Researcher: A tryptophan stands out in this site, flanked by tyrosine and leucine. The target is a NUDIX domain-containing protein from Cytophagales, possibly a single domain: MMPREQKILPAVSAAIFNDQGHVLLQQRRDTGKWCIISGHVEFGETVEDAMLREIREEINTAAEIIRLIGVYSMPAFATYDHTDHRVQYITSYFEVKLLEVPDISFTNAETRAWRFFSPDALPADLDQVNPYWLVDALNKQSVFIR

The starting design is a 70-residue minibinder: HRSGSEERREAAEELIRLINRLYVRVHLLRQAAEEIAGGDPELAEEFMELAKKAEEAIEEAVEVIEENFQ

This is the structural model for those sequences.
Amino acid sequence: MMPREQKILPAVSAAIFNDQGHVLLQQRRDTGKWCIISGHVEFGETVEDAMLREIREEINTAAEIIRLIGVYSMPAFATYDHTDHRVQYITSYFEVKLLEVPDISFTNAETRAWRFFSPDALPADLDQVNPYWLVDALNKQSVFIR
Amino acid sequence: HRSGSEERREAAEELIRLINRLYVRVHLLRQAAEEIAGGDPELAEEFMELAKKAEEAIEEAVEVIEENFQ
Repeated sequence: MMPREQKILPAVSAAIFNDQGHVLLQQRRDTGKWCIISGHVEFGETVEDAMLREIREEINTAAEIIRLIGVYSMPAFATYDHTDHRVQYITSYFEVKLLEVPDISFTNAETRAWRFFSPDALPADLDQVNPYWLVDALNKQSVFIR
Repeated sequence: HRSGSEERREAAEELIRLINRLYVRVHLLRQAAEEIAGGDPELAEEFMELAKKAEEAIEEAVEVIEENFQ
């Protein structure tokens, strides 16, 4: 009757805007929901290394980190429950610029679609459970601790 | 066919999505108020104060979610 194992893992995520100020979202093939690019930091990487690797893996596009938007760790919004353990992520959240036009028709086994959305017209089926993710990205002059 | 805890989690996620959209709307209100400031600084200040009050109310909703959901 032991309590579930608890883990803290480092992660990265990216807000990517086009010239019109629209944000790039990925539609997950398994859920049909939309999210920003995110992933784990692997052993031996800096958070910047992990961020650029994740973008290459997900959309196969060269990228540049523009700024750190913030560090997200609030347990209420960063904790995921699994059957036999819980994970709280500490996420380094970056603004990223793509260095080339992405092929938004690119798909794979995990990605159904890519689309840019206006900040005031996000899709209903959004899989972003942090209340600050977009407003923090729009506040270009600040770095947030959440 | 969803369990009660799954329904509760989905409801919390919907509330969070709505709160995210509210924060973005208030941010846009602040930007519009700043554009007014050159021509009518008193009106701009009035909208900045309303935006601040709105953000405070939204933050109270976040606190309720923190206290009642994962």

Modeller: Every structure here, like every gain, loss or tie, is a computational estimate, not a measurement. Mutations are in the binder, the residues they touch belong to the target, and each round is compared with the parent, the best design so far.

Researcher: Should N to I at position 20 and H to Y at position 27 go into affinity maturation? N20 hydrogen-bonds to the P131 backbone, and H27 touches V135, L138 and N139.

Modeller: Optional; predicted binding is about level, so the parent stays. I20 trades that bond for contact with L126, Q128 and W133, while Y27 bonds to the L138 backbone. Gains and losses may cancel.

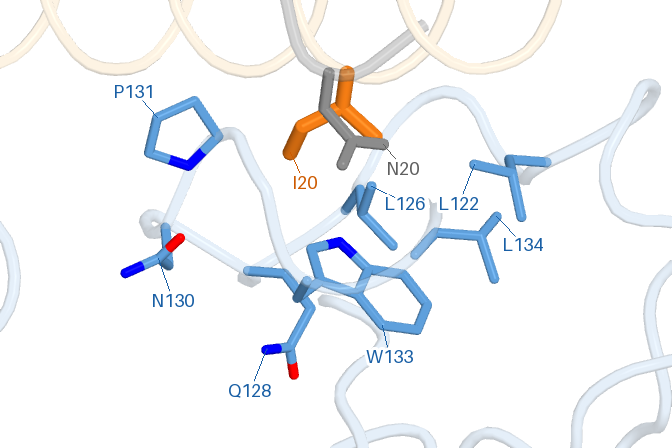
N to I at position 20 near P131 and W133, with the old side chain gray, the new orange and target residues blue. Throughout, dashed lines are the polar contacts of just the one model drawn; some don't hold up in repeat predictions, and the text doesn't count them.

Researcher: How does S to E at position 5 compare? S5, early in the first helix, has no steady partner.

Modeller: It matches the parent closely in the predictions and is not kept. E5 finds no partner either.

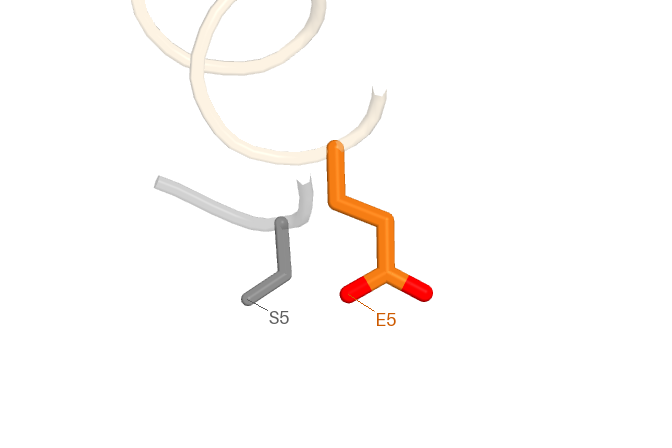
S to E at position 5, with no target residue close enough to draw.

Researcher: Suppose someone swaps V to I at position 24, which nestles against P119, L134, V135 and L138. An upgrade?

Modeller: No, a predicted downgrade. I24 retains only L134 and V135. This hydrophobic spot probably has little room for another carbon.

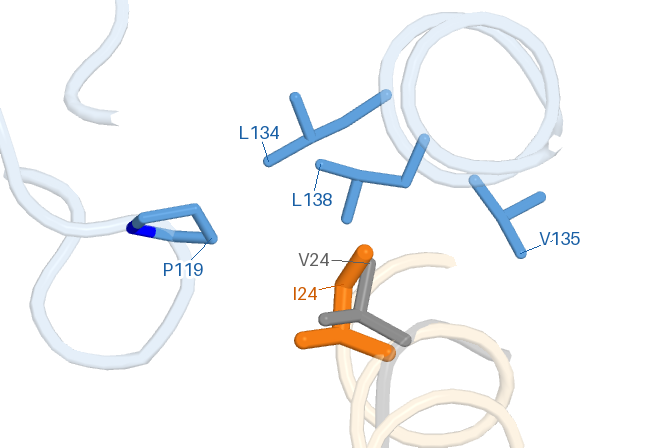
V to I at position 24, among P119, L134, V135 and L138.

Researcher: Before I order L to F at position 28, does it hurt binding? L28 only grazes D120.

Modeller: No, it is predicted to help, and joins the parent. F28 rests on P119 and D120, plausibly because a flat ring stacks well against proline.

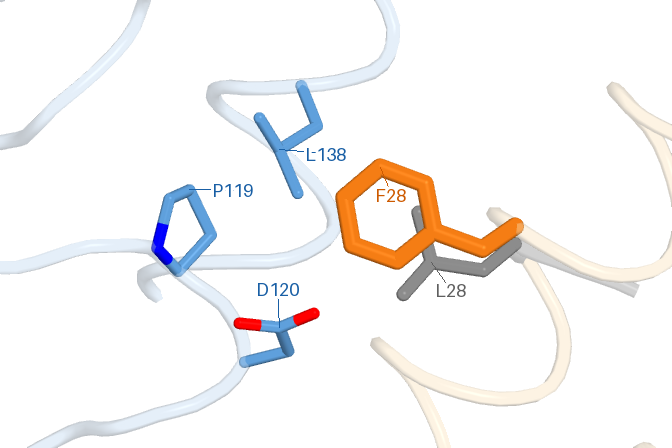
L to F at position 28, beside P119, D120 and L138.

Researcher: Should N to F at position 20 go forward? N20 now touches W133 as well as bonding to P131.

Modeller: No; modelled binding drops sharply. F20 reaches L122 and L126 but loses the bond, and the binder's E59 loses its own to Y132. The ring may wedge the binder out of position.

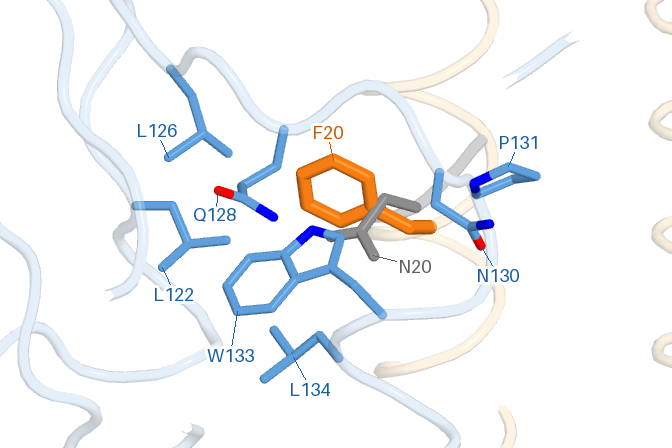
N to F at position 20, near L122, L126, P131 and W133.

Researcher: How do R to K at position 17, V to L at position 24 and F to W at position 28 compare together? R17 bonds to the L126 backbone, V24 sits in its hydrophobic spot, and F28 covers P119 and D120.

Modeller: They fall short of the parent in predicted affinity. K17 bonds to the A124 backbone instead, L24 loses L138, and neither L24 nor W28 touches P119. Excess bulk could be responsible, though no mutation is isolated.

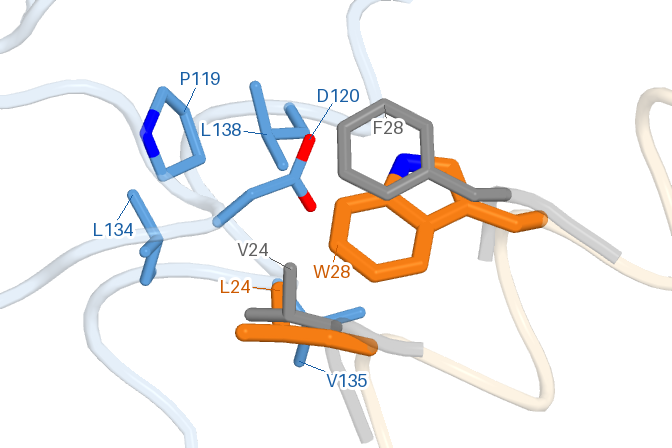
V to L at position 24 and F to W at position 28, near P119, D120 and L138.

Researcher: Would I to L at position 16, N to E at position 20 and Q to H at position 70 be an upgrade? I16 touches F77, N130 and P131, N20 bonds to P131, and the terminal Q70 skims A76 and R86.

Modeller: No, a computed downgrade. L16 loses N130, E20 bonds to W133 instead of P131, and H70 has no steady contact. Partly burying a charge at position 20 may contribute.

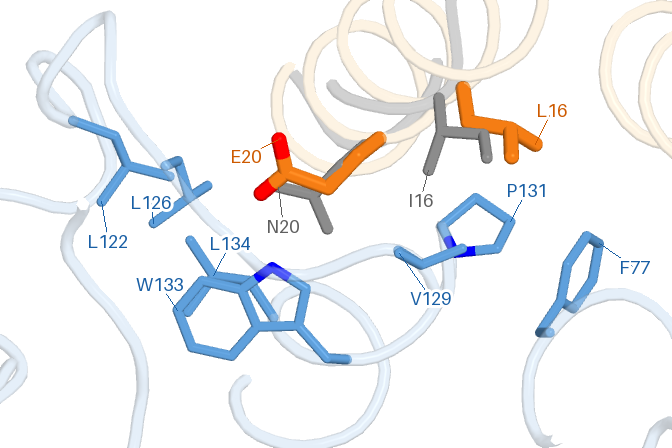
I to L at position 16 and N to E at position 20, near F77, P131 and W133.

Researcher: Do A to K at position 12 and I to V at position 65 hurt? A12 has no steady contact, and I65, on the second helix, leans on F77.

Modeller: No, the pair is predicted to help, and both enter the parent. K12 hydrogen-bonds to the A76 backbone while V65 keeps F77. Lysine's reach is a plausible cause, but the two effects cannot be separated.

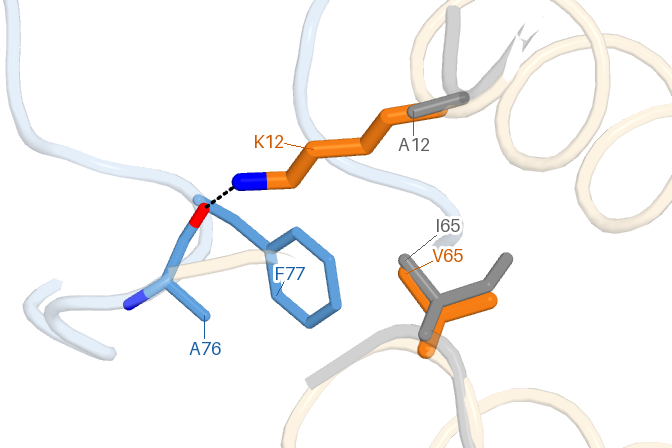
A to K at position 12 and I to V at position 65, beside A76 and F77.

Researcher: Should R to N at position 21 go in? R21 currently just brushes L122, P123 and A124.

Modeller: Optional; predicted binding hardly moves, and R21 stays. N21 brushes only L122, and the binder's N20 gains a bond to the L134 backbone. Little seems to depend on this arginine.

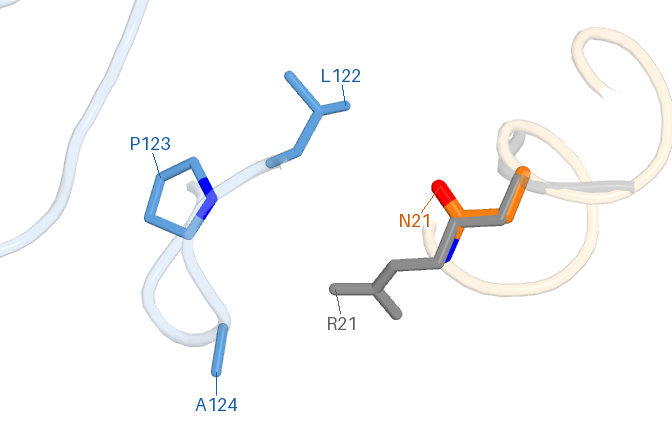
R to N at position 21, beside L122, P123 and A124.

Researcher: How do I to T at position 16, R to D at position 17 and E to R at position 63 compare? I16 touches F77, V129, N130 and P131. R17 bonds to L126 but lies near the target's K33, and E63 has no steady partner.

Modeller: They outperform the parent in the predictions, so all three carry forward. T16 keeps those contacts, D17 scarcely meets L126, R63 stays free, and the binder's N20 gains a bond to the L134 backbone. Relieving repulsion with K33 may help, though the credit cannot be divided.

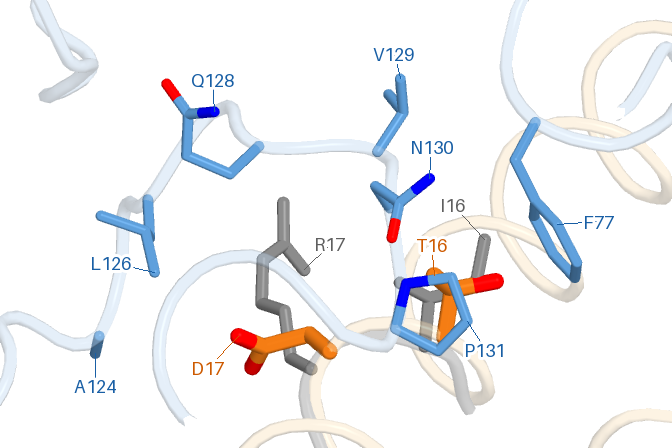
I to T at position 16 and R to D at position 17, near F77, L126, V129 and P131.

Researcher: Suppose we take R to L at position 2, N to F at position 20 and I to V at position 36. Only N20 has steady contacts, with P131, W133 and L134. An upgrade?

Modeller: No, predicted binding weakens. L2 and V36 stay clear of the target. F20 adds L122 and L126 but cannot keep the L134 bond, and the binder's T16 loses V129 and N130, again suggesting crowding.

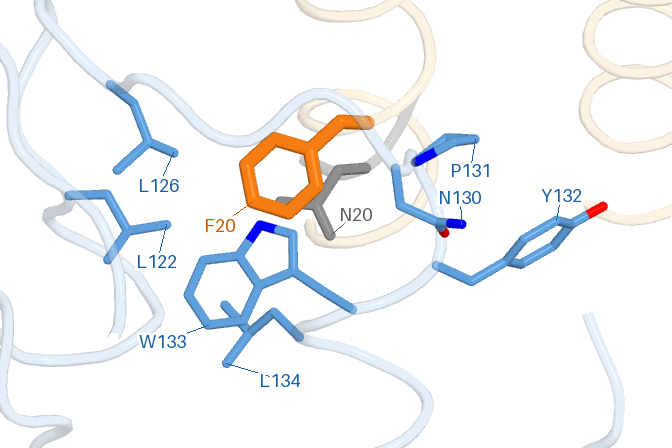
N to F at position 20, among L122, L126, P131, W133 and L134.

Researcher: Do K to M at position 12, N to Y at position 20 and V to S at position 65 hurt? The parent's residues bond to A76, bond to L134 and touch F77, respectively.

Modeller: Yes, modelled binding suffers badly. Both bonds disappear, although Y20 reaches L122 and L126 and S65 still meets F77. Losing the lysine and adding a ring may each cost something.

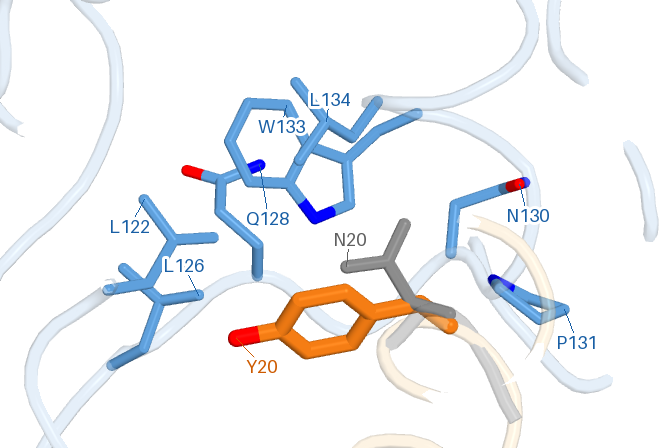
N to Y at position 20, near L122, L126, W133 and L134.

Researcher: Should E to R at position 7 and N to F at position 20 go forward? E7 has no steady partner; N20 holds its L134 bond.

Modeller: No; they are expected to undermine binding. R7 finds no partner, and F20 again gains leucine contacts as binder neighbors slip: I19 loses P131 and V24 loses P119. Bulk is the likely problem.

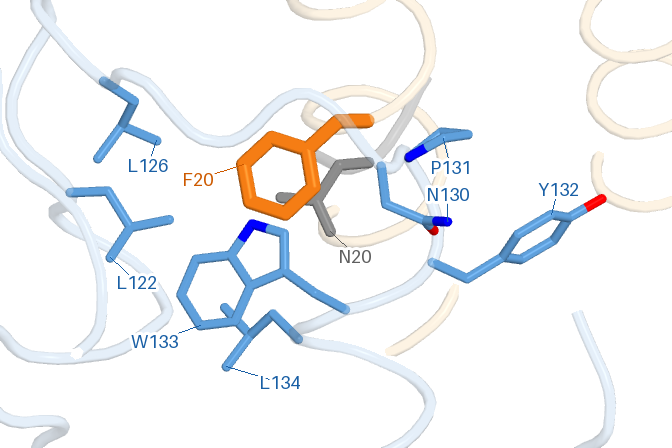
N to F at position 20, beside L126, P131, W133 and L134.

Researcher: How does Y to R at position 23 compare? Y23 lies against Y132 and V135.

Modeller: It falls far short in predicted affinity. R23 keeps both contacts and bonds to the P131 backbone, but the binder's E66 loses M74 and F77. A flexible, charged chain probably replaces the ring poorly on this hydrophobic surface.

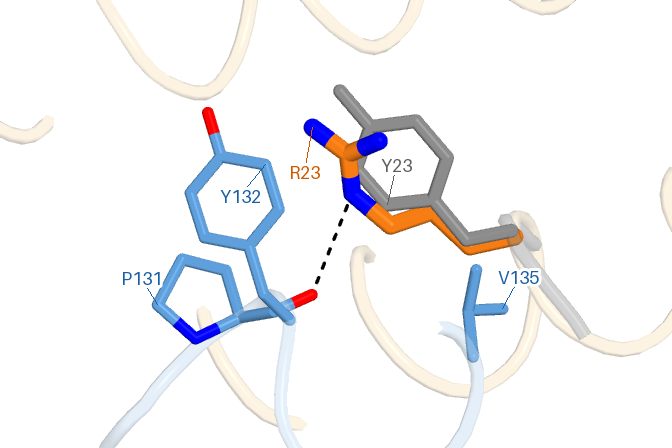
Y to R at position 23, beside P131, Y132 and V135.

Researcher: Is S to E at position 5 an upgrade on this parent? S5 still has no steady contact.

Modeller: No, more of a wash in the predictions, so serine stays. E5 remains away from the interface.

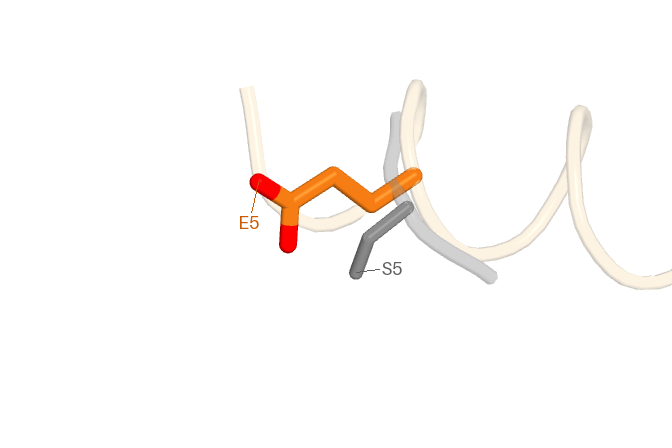
S to E at position 5, with no target residue in drawing range.

Researcher: Does F to Y at position 69 hurt? F69, in the binder's tail, grazes A76.

Modeller: No, it is computed to be essentially neutral and is not kept. Y69 also just grazes A76, so its hydroxyl seems to add nothing.

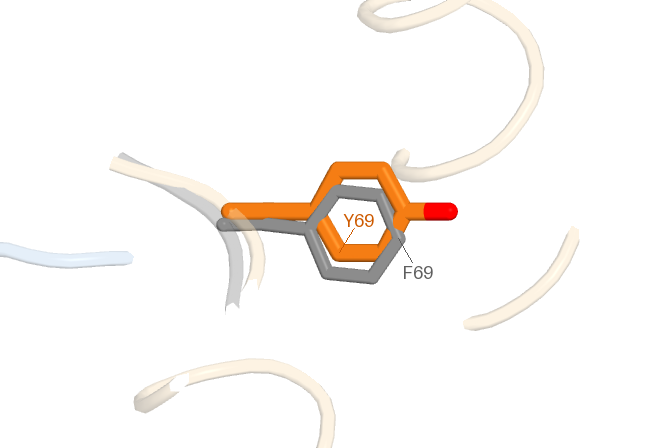
F to Y at position 69, with no target residue near enough to show.

Researcher: Which design is best overall?

Modeller: The parent carrying K12, T16, D17, F28, R63 and V65, predicted to bind far better than the start, with a confidently modelled interface: HRSGSEERREAKEELTDLINRLYVRVHFLRQAAEEIAGGDPELAEEFMELAKKAEEAIEEAVRVVEENFQ

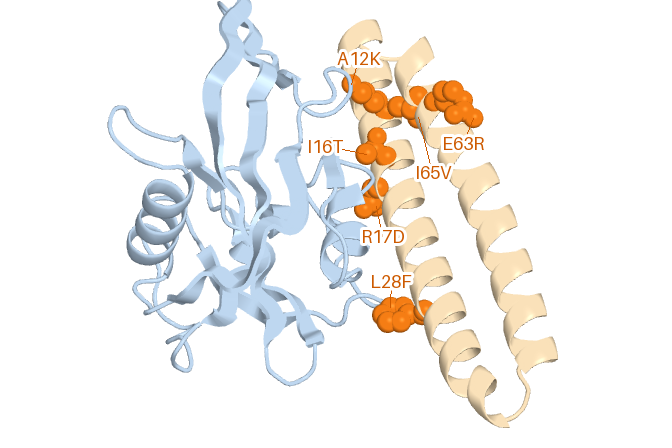
The final complex, with the target pale blue, the binder pale orange and side chains that differ from the start as orange spheres.

Researcher: What does this target want?

Modeller: The predictions favor a close fit along the target's P131 to L138 stretch. On the binder, that means a compact asparagine at 20 bonding to the backbone, tyrosine at 23 against Y132 and V135, valine at 24, and phenylalanine at 28 on P119. The binder's T16, V62, V65 and E66 gather around the target's F77, while its E59 bonds to Y132. Lysine at 12 and aspartate at 17 look useful, though each arrives with other mutations. The predictions argue against aromatic rings at 20, arginine at 23 and larger side chains at 24, even when a mutation adds contacts.